Target, a DUF6686 family protein from Echinicola: MSQCKPEIILQKDDFVLTRCTECQRVGMMFGQCMVSFEQKDFNGFCRYLEELEFEEDHKPFYDGIDPIIVETFHTNIQLTLKEEEFYQLKGLLIEAHLQLQVQELFKNH

Starting design, a 72-residue minibinder: MTEEQQFLLSFFAAAAETLGPSPSINQIAANLLEQFGVEDADEGRELLREALGDDYEELIDSMVDHYERRRQ

Folding the sequences together gives this model.
């Protein structure tokens, strides 16, 4: 039986992002979290992250840690990130999203 | 299995092959086996072997052993 064959789009340290060319699902692994997205939902997630800024969207009160809560748009899955982790994830996702866009352009050639 | 479950298993396999053994991979594997309703070690091994193939038996054993300990 033919099955999904996810292609690794970006891997760095413990971050892995894949996309299956047959079903177009995107898989994201970051830390101990594994999340799947439909392609359109992944695009929305990337736009959401591009608009977030740590200084404007973090909780400033607790212990000087001041995490940002990032929604994944899955029920009961939220990412609570320190500033360094947030910008690491944001940068990795922007890079992965660009790689996907480049791949789509070359598929049409 | 649903289409999403099939994707998650295939995605997990690709990521585990790339990252190799780690406590994080064992934790994610245990979460996956629990989500799939795996009830014993033999079922877990068969599921993971189908996804990863025969060349990853030590990794599979580590994942299954971790899952068994977690369930106790």

All structures and binding outcomes here are predictions, with no experimental measurements behind them.

## Trial 1

With methionine in place of Glu3, does the binder gain or lose predicted affinity relative to the baseline (the best design so far, here the starting one)?

Result: Neither, so the baseline stays. In the binder's first helix, Glu3 only grazes the target's Arg25, and methionine grazes Arg25 and Cys23. The position seems too peripheral to matter much.

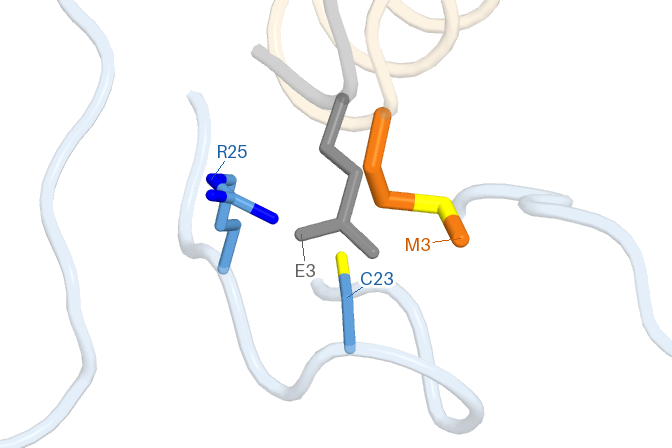
Methionine in place of Glu3 near target Cys23 and Arg25, with the old side chain gray, the new one orange and target residues blue. Each close-up shows one of several predicted models, with close polar atoms joined by dashes; a bond that most other predictions lack is treated as absent in the text.

## Trial 2

Is the target predicted to be bound less tightly with alanine in place of Ser10 and leucine in place of Phe36?

Result: No, more tightly, and both mutations enter the baseline. Alanine rests on the target's Pro6 as serine did, while position 36, in helix 2, has no lasting target contact either way. Binder Gln27 leaves target Gln32. A methyl group may suit the nonpolar proline ring better than a hydroxyl, but neither mutation can be credited alone.

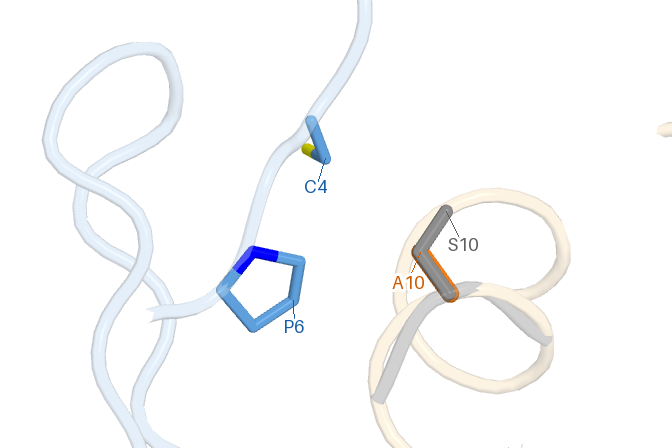
Alanine in place of Ser10, with target Cys4 and Pro6.

## Trial 3

True or false: tyrosine in place of Glu4, with leucine in place of both Phe7 and Phe11, is predicted to favor binding.

Result: False; predicted binding is far worse, and the variant cannot be placed reliably. In the baseline, Phe7 lies against the target's Cys4, Pro6, Cys20, Cys23, Arg25, Val26, Gly27 and Ser36, while Phe11 covers its Thr18, Gly27, Met28, Met29 and Met34. Leucine may not fill these largely nonpolar patches as a broad ring does, though replacing Glu4 also removes its hydrogen bond to target Ser36.

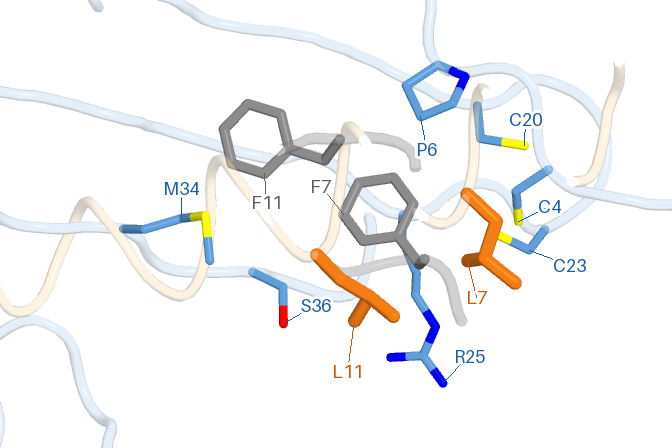
Leucine in place of Phe7 and Phe11, laid onto the baseline pose, with target Cys4, Pro6, Arg25 and Met34.

## Trial 4

Claim: tryptophan in place of Phe12, valine in place of Ala14 and isoleucine in place of Ala15 make a better predicted binder. Agree or disagree?

Result: Disagree; it is predicted to bind worse. Val14 makes fuller contact with target Pro6 and Ile8, and Ile15 keeps alanine's partners, target Val16 and Met29. Trp12, however, only brushes target Met34, where phenylalanine packed. The added bulk may disturb how helix 1 sits.

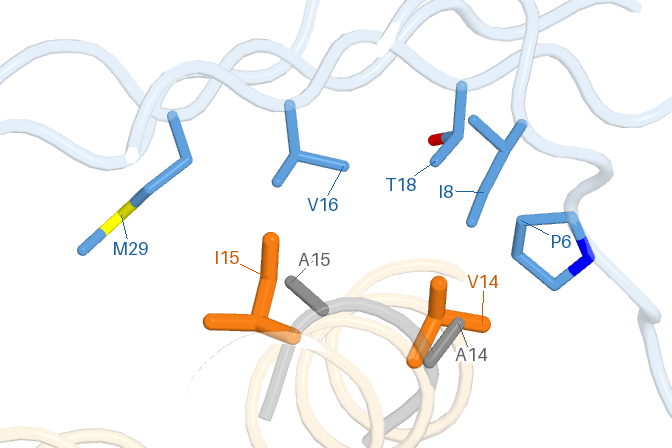
Isoleucine in place of Ala15 and valine in place of Ala14, with target Pro6, Ile8, Val16 and Met29.

## Trial 5

Does alanine in place of Gly44 raise or lower predicted affinity?

Result: Neither, and glycine stays. Alanine generally favors helices, but at this site in the binder's third helix neither residue touches the target consistently.

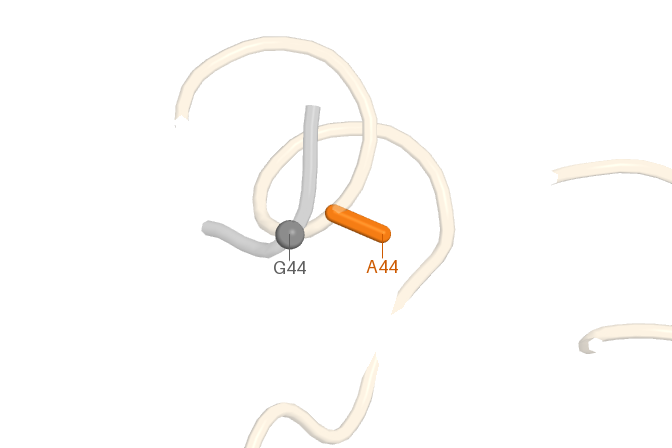
Alanine in place of Gly44, with no target residue close enough to draw.

## Trial 6

Is binding expected to loosen with lysine in place of both Phe7 and Phe11?

Result: Yes, greatly, and no dependable pose emerges. The rings that covered the target around Pro6, Gly27 and Met34 are gone. Burying charged side chains there would probably cost favorable interactions with water and return little packing.

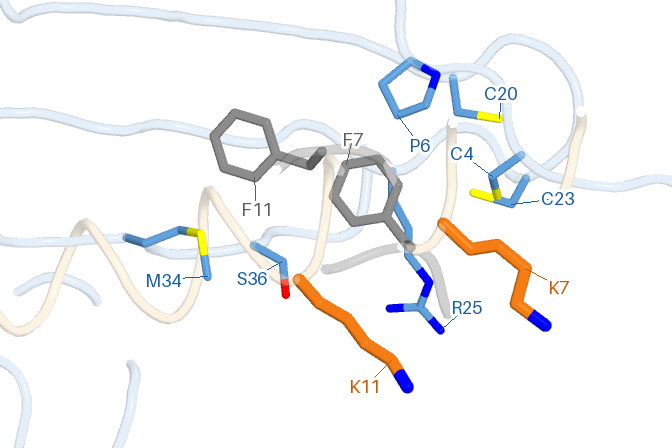
Lysine in place of Phe7 and Phe11, laid onto the baseline pose, with target Cys4, Pro6, Arg25 and Met34.

## Trial 7

True or false: valine in place of Ala15 favors modelled binding.

Result: False; it disfavors it. Both residues meet target Val16 and Met29, and binder Gln27 even regains target Gln32, so the contacts do not explain the loss. Valine's branched side chain may crowd the site or suit the helix less well, as may isoleucine's in trial 4.

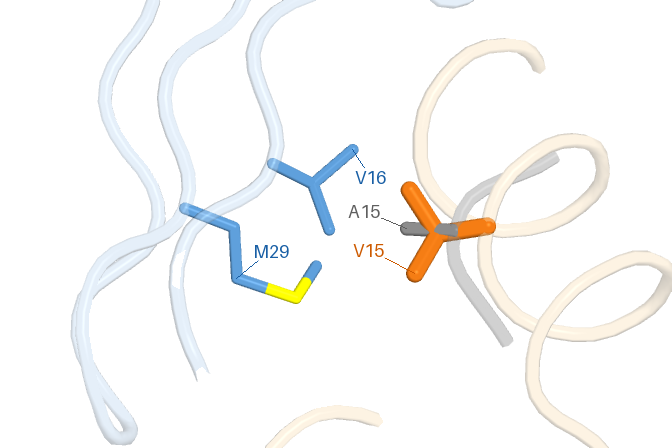
Valine in place of Ala15, with target Val16 and Met29.

## Trial 8

Claim: methionine in place of Phe7 improves predicted binding. Agree or disagree?

Result: Disagree; the prediction is far worse. Of the ring's target partners, methionine keeps only Cys4 and Arg25, and binder Glu4 loses its hydrogen bond to target Ser36. New contacts elsewhere do not compensate. Hydrophobicity alone appears insufficient here without the ring's shape.

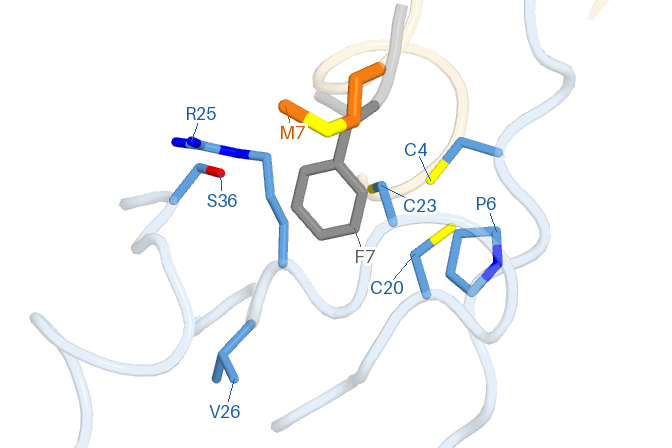
Methionine in place of Phe7, with target Cys4, Pro6, Cys20, Arg25 and Ser36.

## Trial 9

Is predicted affinity gained or lost with aspartate in place of Leu8?

Result: It is gained, and Asp8 joins the baseline. Leucine lay against target Met34 and Ser36. Aspartate keeps the Met34 contact and hydrogen-bonds to Ser36, while binder Glu4 gives up its own bond to that serine. A short hydrogen-bond acceptor seems well matched to this polar spot.

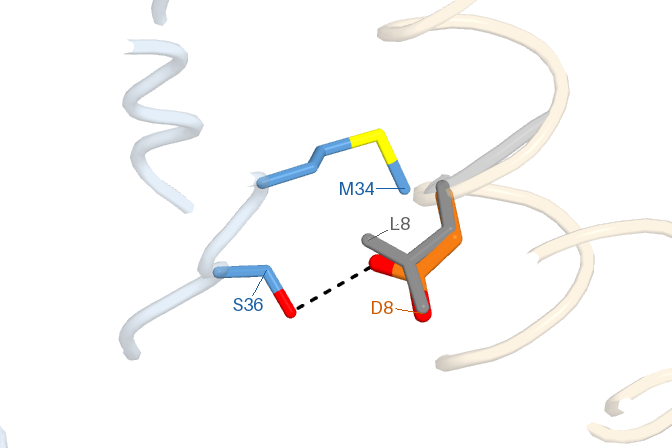
Aspartate in place of Leu8, with target Met34 and Ser36.

## Trial 10

Does computed binding weaken with leucine in place of both Glu4 and Ser24, and alanine in place of Phe12?

Result: Yes, sharply, leaving the pose uncertain. In the baseline, Glu4 and Ser24 only skim the target, whereas Phe12 presses against its Met29 and Met34. Losing that ring is a plausible cause, though the mutations are not separated.

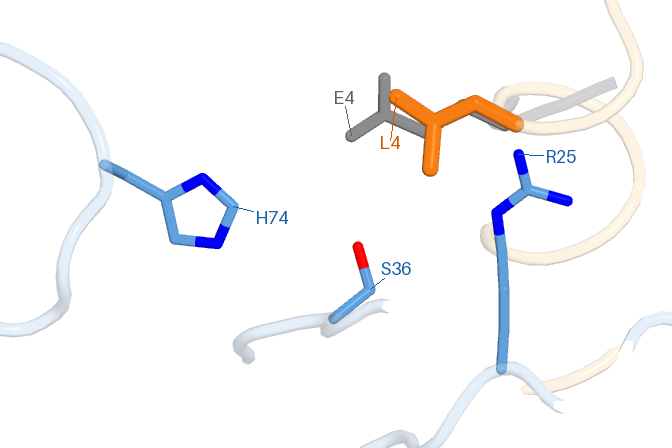
Leucine in place of Glu4, with target Arg25, Ser36 and His74.

## Trial 11

True or false: glutamine in place of Phe7 is expected to favor binding.

Result: False; it is expected to weaken binding. Like methionine, glutamine holds only target Cys4 and Arg25. Binder Glu4 gains a salt bridge to that arginine, apparently too little to make up for the ring's broad packing.

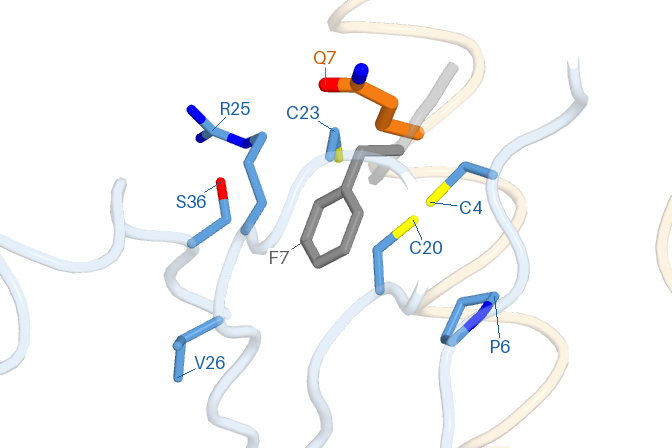
Glutamine in place of Phe7, with target Cys4, Pro6, Cys20, Arg25 and Ser36.

## Trial 12

Claim: alanine in place of Phe7, leucine in place of Asp8 and glutamate in place of Ala14 improve modelled binding. Agree or disagree?

Result: Disagree; it is far worse, with no trustworthy pose. The variant gives up the Phe7 ring and the Asp8 hydrogen bond, and puts a charge where Ala14 brushed the target's nonpolar Pro6 and Ile8. Any of these could contribute.

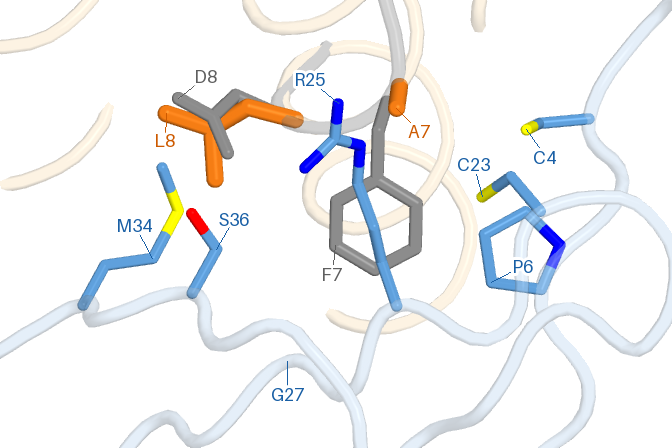
Alanine in place of Phe7 and leucine in place of Asp8, laid onto the baseline pose, with target Pro6, Arg25, Met34 and Ser36.

## Trial 13

Does the binder gain or lose computed affinity with glutamine in place of Glu4?

Result: Neither, so Glu4 stays. Glutamate lightly touches target Arg25, Ser36 and His74, while glutamine hydrogen-bonds to Ser36. That bond may add little because the baseline already engages this serine through Asp8.

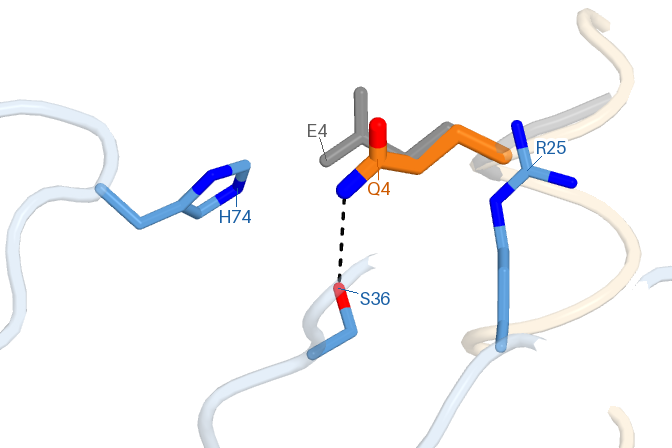
Glutamine in place of Glu4, with target Arg25, Ser36 and His74.

## Trial 14

Is the target predicted to be held less tightly with lysine in place of Glu17, methionine in place of Leu59 and leucine in place of Met63?

Result: No, more tightly, and all three are carried forward. Position 17 in helix 1 and positions 59 and 63 in helix 4 make no sustained target contact before or after. Binder Leu32 does gain contact with target Met34, so the benefit may be indirect, through how the binder's helices settle together.

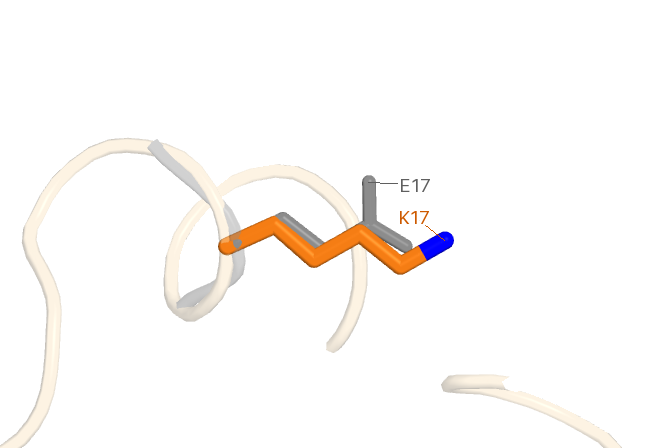
Lysine in place of Glu17, with no target residue close enough to draw.

## Trial 15

True or false: lysine in place of Phe11 favors predicted binding.

Result: False; it strongly disfavors it, and no reliable pose is found. Phe11 covered a target strand surface that includes Gly27, Met28, Met29 and Met34. This single mutation suggests that the methionine-rich patch needs a large nonpolar partner, tolerates charge poorly, or both.

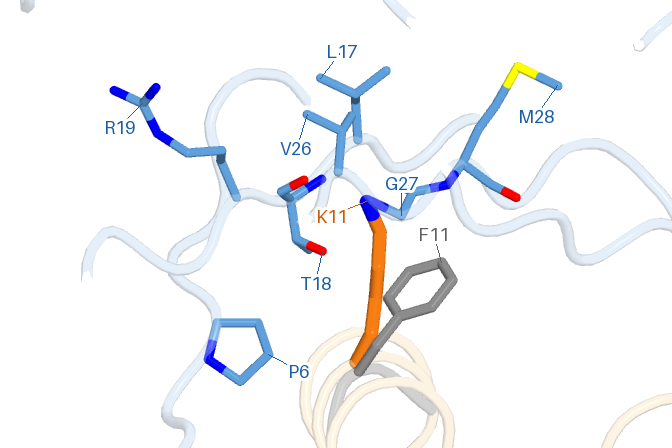
Lysine in place of Phe11, laid onto the baseline pose, with target Thr18, Val26, Gly27 and Met28.

## Trial 16

Claim: lysine in place of Glu3, glutamate in place of Leu19 and leucine in place of Glu50 give a better predicted binder. Agree or disagree?

Result: Disagree; it is predicted to bind worse. Leu19 rested on target Gln11, Asp14 and Val16, but glutamate only grazes Gln11. Neither Lys3 nor Leu50 holds a target contact. Lost packing and repulsion from Asp14 could explain the decline, despite a new hydrogen bond from binder Ser22 to the backbone of target Gly31, but Glu19 is not tested alone.

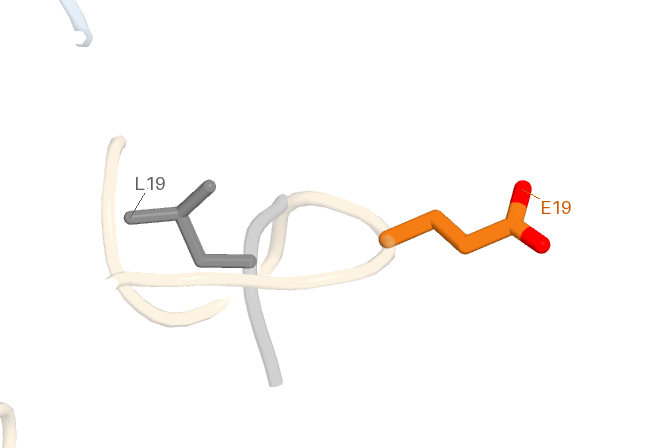
Glutamate in place of Leu19, with the old binder laid onto the new pose and no target residue close enough to draw.

## Trial 17

Does predicted affinity rise or fall with leucine in place of Glu3, arginine in place of Glu4 and valine in place of Asp8?

Result: It falls steeply. Positions 3 and 4 remain marginal contacts, while Val8 only skims target Met34 and Ser36 and lacks aspartate's hydrogen bond. That loss may combine with repulsion between binder Arg4 and target Arg25.

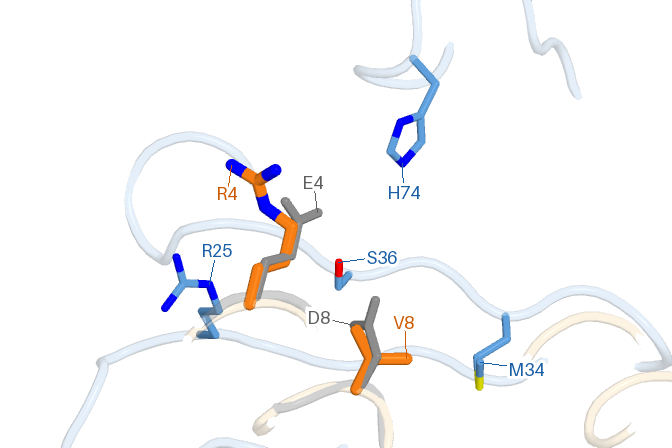
Arginine in place of Glu4 and valine in place of Asp8, with target Arg25, Met34, Ser36 and His74.

## Trial 18

Is modelled binding looser with arginine in place of Gln6, lysine in place of Phe11 and aspartate in place of Asn31?

Result: Yes, much looser, and the pose is unresolved. In the baseline, Gln6 just reaches target Ser2 and Asn31 has no regular target partner. Lys11 alone is highly damaging in trial 15, so it probably suffices to explain this outcome.

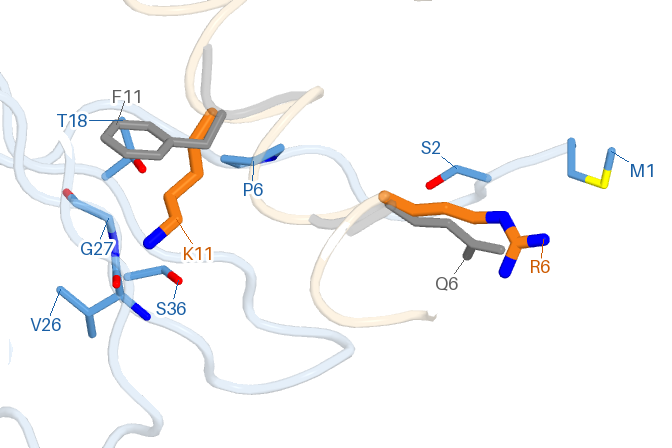
Lysine in place of Phe11 and arginine in place of Gln6, laid onto the baseline pose, with target Ser2, Pro6, Thr18 and Gly27.

## What the target wants

The best design comes from trial 14 and carries Asp8, Ala10, Lys17, Leu36, Met59 and Leu63. It is predicted to bind far better than the start, with a confidently modelled interface.

Final design: MTEEQQFDLAFFAAAAKTLGPSPSINQIAANLLEQLGVEDADEGRELLREALGDDYEEMIDSLVDHYERRRQ

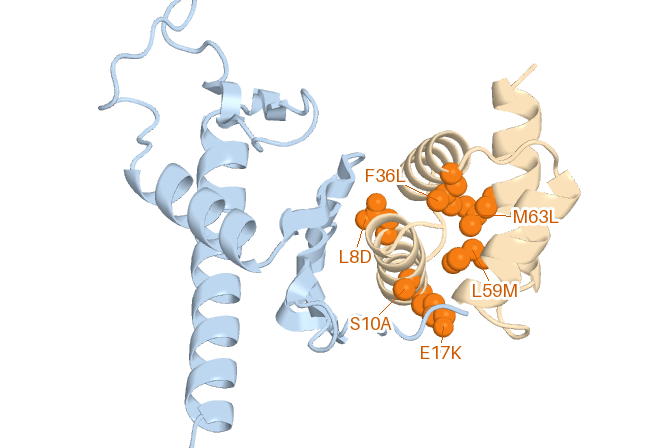
The final complex, with the target pale blue, the binder pale orange and side chains that differ from the start as orange spheres.

The predictions favor a binder whose first helix presents two aromatic rings: Phe7 against the target patch around Cys4, Pro6 and Arg25, and Phe11 against its methionine-rich strands. Around them, they favor a short hydrogen-bond acceptor at position 8 for target Ser36 and a small alanine at 15 for target Val16 and Met29.

Evidence from combined mutations, which is less direct, supports Ala10 on target Pro6, Phe12 on target Met34 and a nonpolar Leu19 near target Asp14 and Val16. From helix 2, the binder's Ile28 and Leu32, never mutated here, also cover Met34. Positions away from the interface can help too.

The predictions argue against replacing Phe7 or Phe11 with smaller, flexible or charged side chains, against branched residues at position 15, and against giving up the Asp8 hydrogen bond.